How does a nanobody grip a surface where acidic side chains, greasy patches and bare backbone lie side by side? That is the problem posed by the loops and helices of this site on a pilus assembly protein from Paraburkholderia. All structures and outcomes here are computed from models of the interface, not measured.

Target: MPAATELGHTFELQAGLSLEQQLQSWAHDAGWTLTWNLTDDWVVPGNKSYGTDFAQAAQQVIEQAANNGADIRADLYSGNRSLVVHQAGAVR

Starting nanobody: QVQLQESGGGLVQAGGSLRLSCAASGSVSNIYIMGWYRQAPGKQRELVAAITSDGITIYANSVKGRFTISRDNAANTVYLQMNSLKPEDTAVYYCNVGLLRGGGRLIKYWGQGTQVTVSS

Numbering runs sequentially along each chain. Edits are always in the binder, and each mutant is built on and compared with the incumbent, the best design so far.

What follows from I to T at position 58 with L to W at position 106?

Result: A large predicted loss, with no reliable pose. The binder's I58 rests on target Q22, while its L106, in CDR3, nestles among target S18, D41, W42 and V43. Tryptophan may be too bulky there, but the edits are not separated.

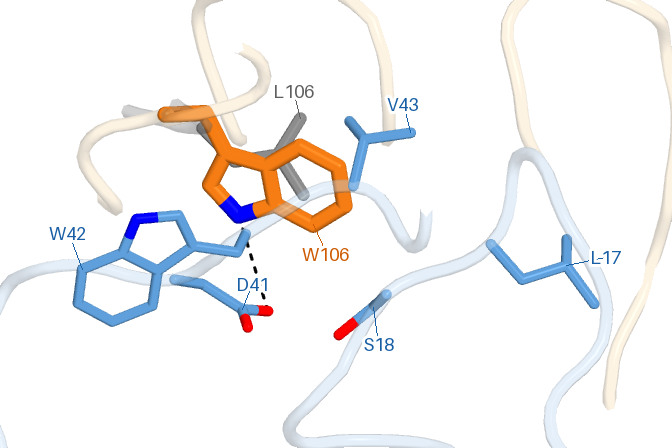
L to W at position 106 near target D41, W42 and V43, with the old side chain gray, the new orange and the target blue. Throughout, dashed lines are the polar contacts of just the one model drawn; some don't hold up in repeat predictions, and the text doesn't count them.

What does T to N at position 52 do?

Result: It outperforms in silico and becomes the incumbent. In CDR2, threonine only grazes target G16 and L17. Asparagine lies against both and hydrogen-bonds to the G16 backbone, suggesting that its longer reach finds an available polar partner.

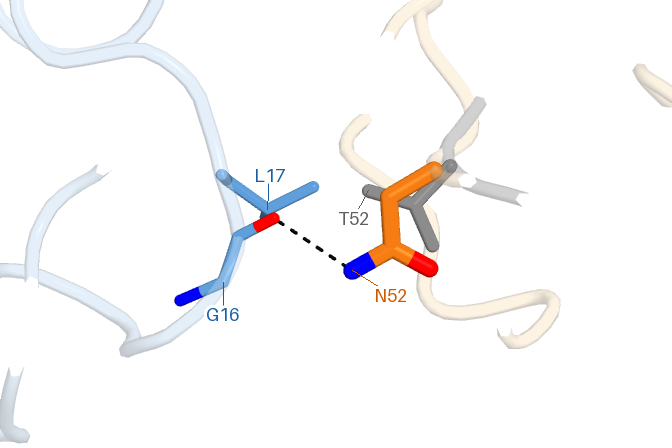
T to N at position 52 beside target G16 and L17.

How about A to Y at position 50 with L to E at position 106?

Result: The mutant ranks far lower and has no trustworthy pose. Tyrosine may crowd the spot where alanine brushes target Q21, or glutamate may be repelled by target D41.

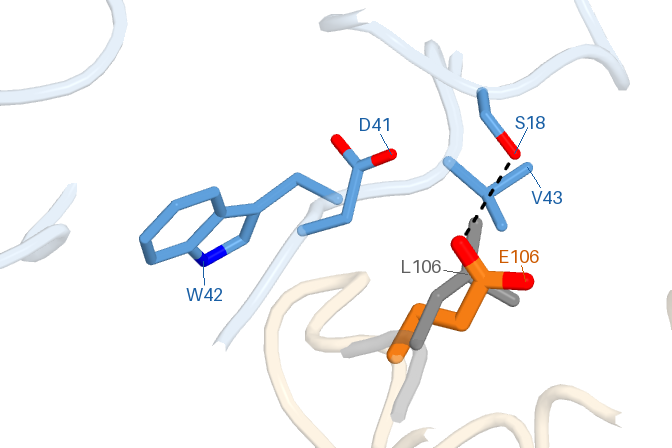
L to E at position 106 near target S18, D41, W42 and V43.

And N to H at position 52 with L to Y at position 106?

Result: It underperforms badly in silico, and its placement is uncertain. Rings replace both the asparagine bonded to target G16 and the closely packed leucine, and either could fit poorly.

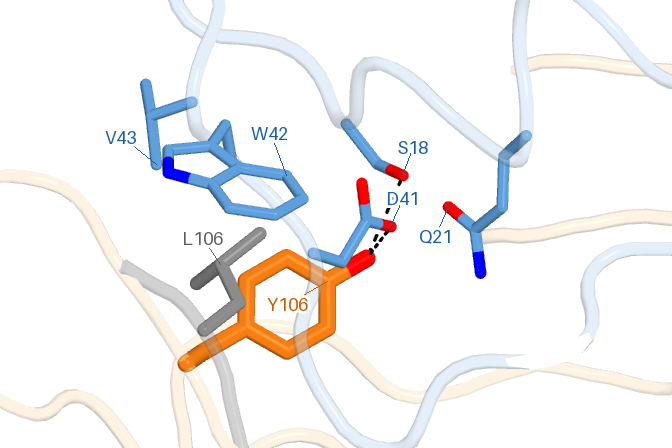
L to Y at position 106 near target S18, D41, W42 and V43.

Does T to S at position 57 matter?

Result: The ranking holds level, so the incumbent stays. Threonine skims target L17, and serine skims L17 and Q14, so the missing methyl group probably contributes little.

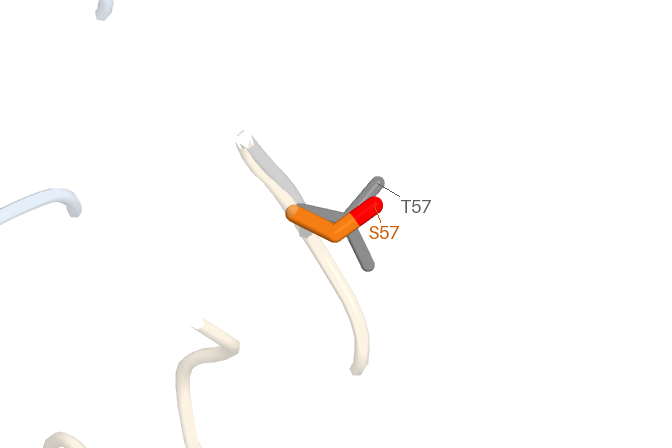
T to S at position 57, with no target residue near enough to draw.

What comes of V to T at position 28 with K to H at position 108?

Result: A predicted gain, and both edits are kept. Binder position 28 makes no lasting contact either way. At 108, lysine's salt bridges to target E20 and D41 give way to a histidine that hydrogen-bonds to D41 and still packs against it. The binder's Y37 also loses its bond to E20. These contacts do not readily explain the gain, and neither edit is tested alone.

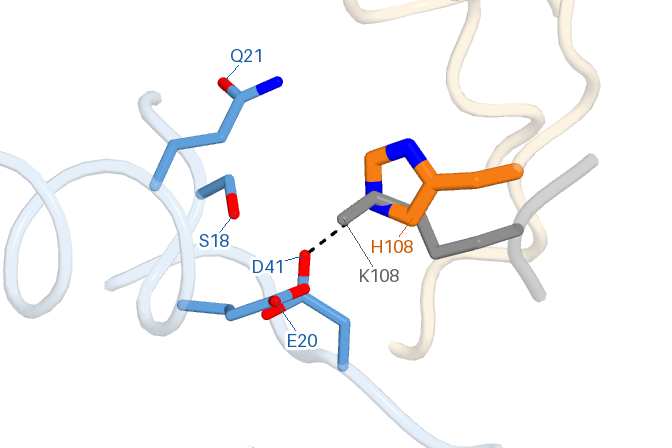
K to H at position 108 near target E20 and D41.

What about I to R at position 56?

Result: No real change is predicted, and the edit is dropped. Arginine hydrogen-bonds to the backbone of target A15, but binder positions 56 and 58 both stop packing on target L17. The polar gain may offset the greasy loss.

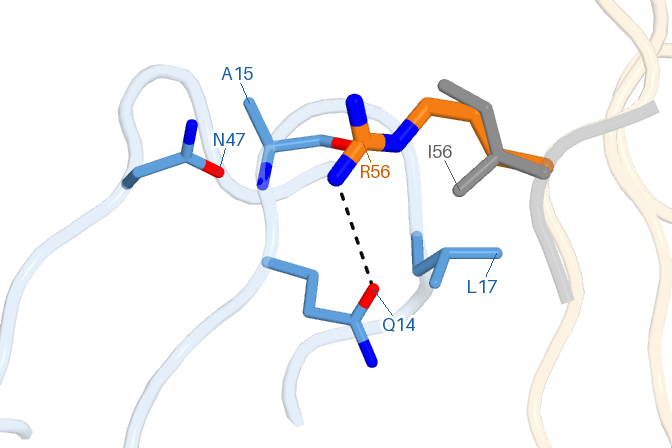
I to R at position 56 near target A15 and L17.

How do L to I at position 100, G to I at position 104 and R to V at position 105 fare?

Result: Together they rank lower. Binder position 100 still grazes target V43. The new I104 keeps the backbone bond to V43 and adds packing on target W42, while V105 largely gives up arginine's contact with W42. Branched side chains may strain CDR3, though the contacts do not settle the cause.

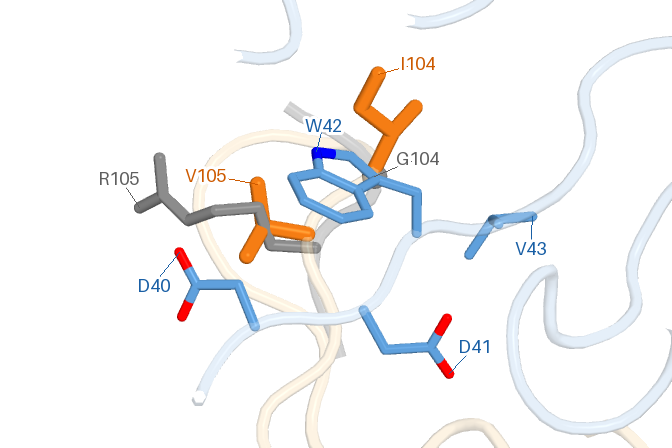
G to I at position 104 and R to V at position 105 near target D40, W42 and V43.

What happens with Y to F at position 32 and R to K at position 105?

Result: A tie in silico, leaving the incumbent in place. Without the hydroxyl, the binder's CDR1 ring loses its bond to the target G16 backbone but still packs on V43. Lysine trades packing on target W42 for a salt bridge with D40. The effects may cancel, or both be small.

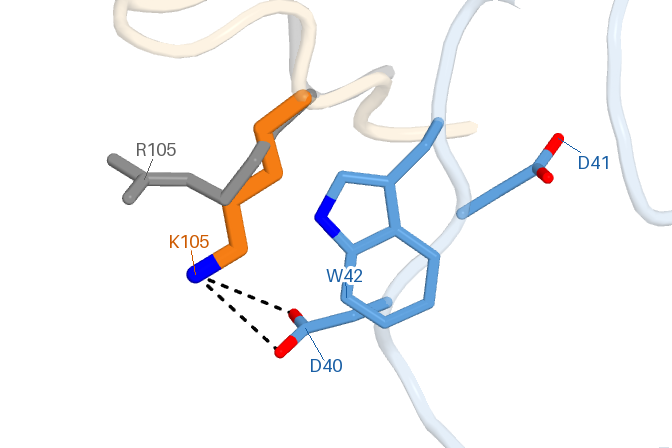
R to K at position 105 near target D40, D41 and W42.

Where do N to L at position 52 and N to D at position 96 lead?

Result: To a large predicted loss. Leucine packs on target L17 but cannot bond to G16. Aspartate hydrogen-bonds to target Q21, which asparagine only brushed, while the binder's Y37 loses its own Q21 bond and I33 and I58 lose packing. The missing G16 bond and an acid near target E20 are both plausible causes.

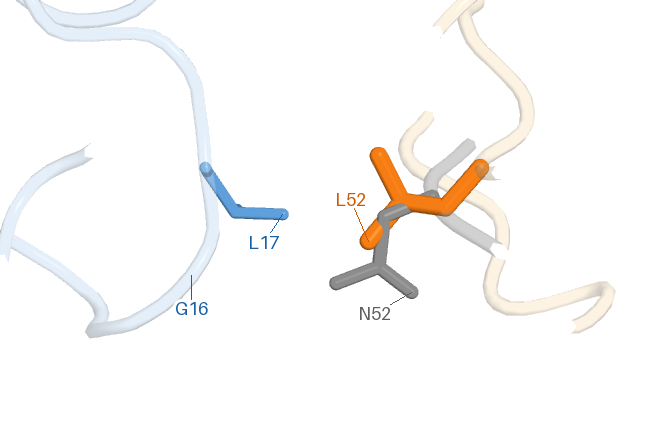
N to L at position 52 beside target G16 and L17.

What of I to L at position 58, G to A at position 104 and I to R at position 107?

Result: The mutant ranks higher, and all three edits carry forward. Packing at binder position 58 shifts from target L17 and Q22 to Q21 and Q22. Alanine retains the backbone bond to target V43. Where isoleucine had no stable contact, arginine packs on target T39, bonds to its backbone and forms a salt bridge with D40. That suits an acidic loop, although the credit cannot be divided.

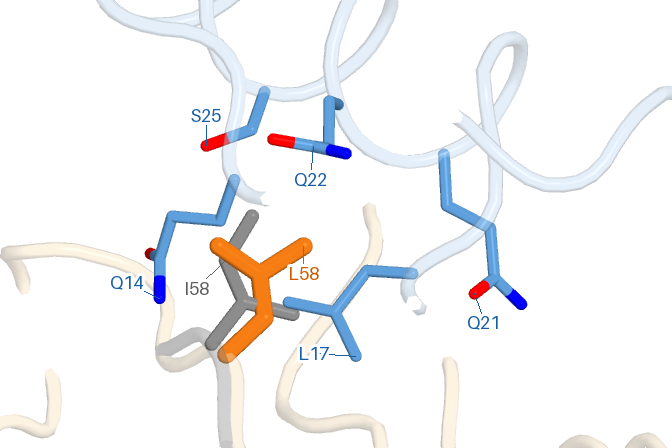
I to L at position 58 near target L17, Q21 and Q22.

Does I to F at position 56 make a difference?

Result: It ranks about the same and is not kept. Isoleucine packs on target L17, whereas the ring only grazes L17 and A15, suggesting a tolerant position.

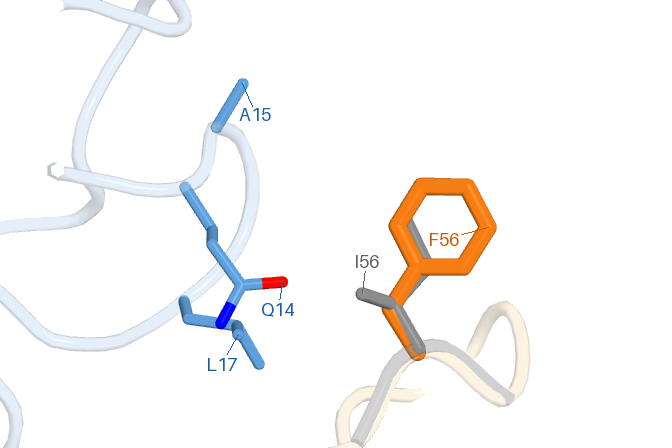
I to F at position 56 near target A15 and L17.

How do N to K at position 96, L to V at position 106 and R to M at position 107 combine?

Result: They underperform by a wide margin in silico. Lysine gains a salt bridge to target E20, but the shorter valine loses target S18 and V43, and methionine forfeits arginine's contacts with T39 and D40. The losses in the binder's CDR3 probably outweigh the new charge pair.

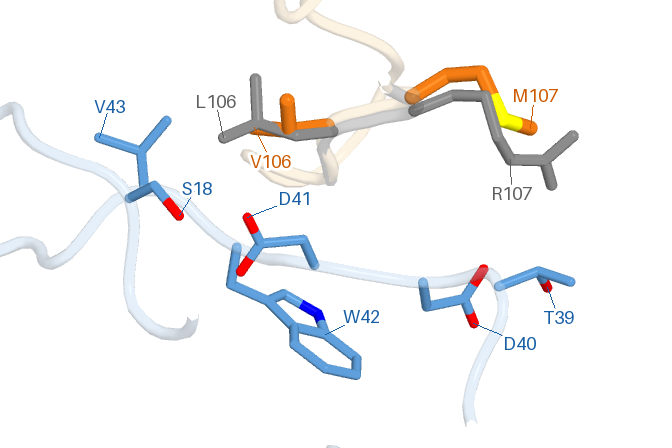
L to V at position 106 and R to M at position 107 near target T39, D40, D41 and W42.

What is the effect of L to P at position 58 with L to D at position 106?

Result: A steep predicted loss, without a dependable pose. Proline may distort the binder's backbone opposite target Q21 and Q22, and aspartate would swap hydrophobic packing for a like charge beside target D41.

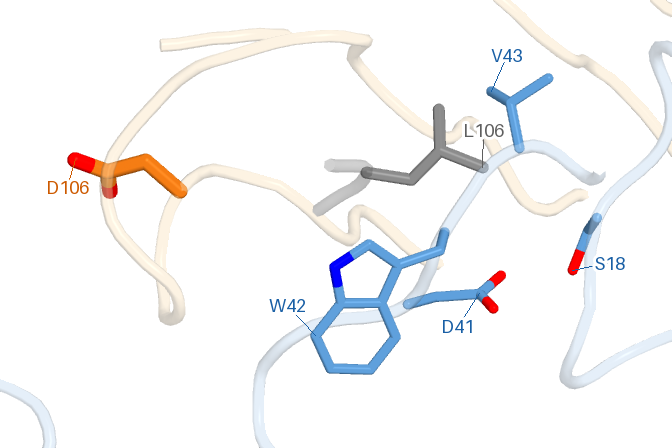
L to D at position 106, laid onto the earlier design's pose, near target D41, W42 and V43.

What does L to Y at position 106 do by itself?

Result: It ranks far lower. Tyrosine keeps leucine's packing partners and its backbone bond to target D41. Elsewhere, the binder's R107 loses its bond to target T39, while its Y37 and R101 gain links to target E20 and D40. The contacts alone do not explain the drop; a poorer shape fit may.

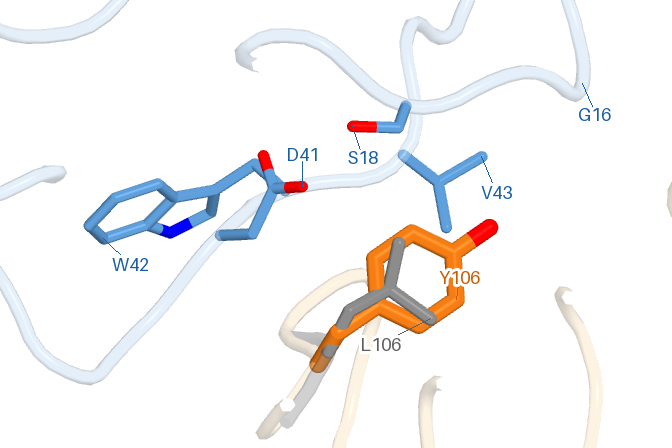
L to Y at position 106 near target S18, D41, W42 and V43.

And N to F at position 52?

Result: This edit alone brings a large predicted loss and leaves no credible pose. Phenylalanine cannot supply asparagine's hydrogen bond to target G16, and its bulk probably crowds that loop.

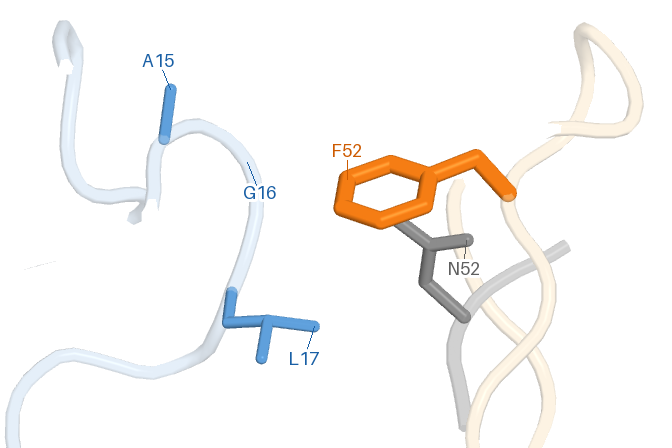
N to F at position 52 near target A15, G16 and L17.

The best design overall carries T28, N52, L58, A104, R107 and H108. It ranks far higher than the start, with a confidently predicted interface, though real binding is unknown.

Final nanobody: QVQLQESGGGLVQAGGSLRLSCAASGSTSNIYIMGWYRQAPGKQRELVAAINSDGITLYANSVKGRFTISRDNAANTVYLQMNSLKPEDTAVYYCNVGLLRGGARLRHYWGQGTQVTVSS

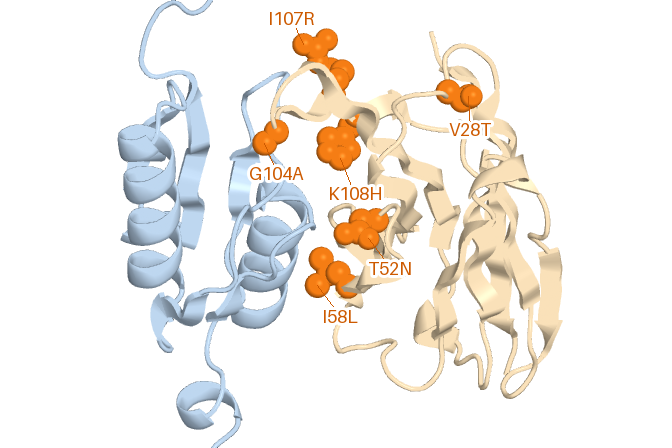
The final complex, with the target pale blue, the binder pale orange and side chains that differ from the start as orange spheres.

What, then, does this target want? The predictions favor a CDR3 that bonds backbone to backbone with target D41 and V43, with leucine at binder position 106 packed against target S18, W42 and V43. Around it, they favor the combination of a small residue at 104, arginine at 107 for target T39 and D40, and histidine at 108 for D41. At binder position 52 they favor a compact hydrogen-bond donor, asparagine, for the target G16 backbone. The binder's I33 and L58 pack on target L17 and on Q21 and Q22, respectively, supported by framework hydrogen bonds from Y37, E46 and N61 to target Q21, H28 and D29. Binder positions 56 and 57 appear forgiving.

The predictions argue against aromatic rings at binder positions 52 and 106. Acids or valine at 106 and leucine at 52 are also suspect, though seen only alongside other edits. Here, a snug fit seems to matter more than an extra salt bridge.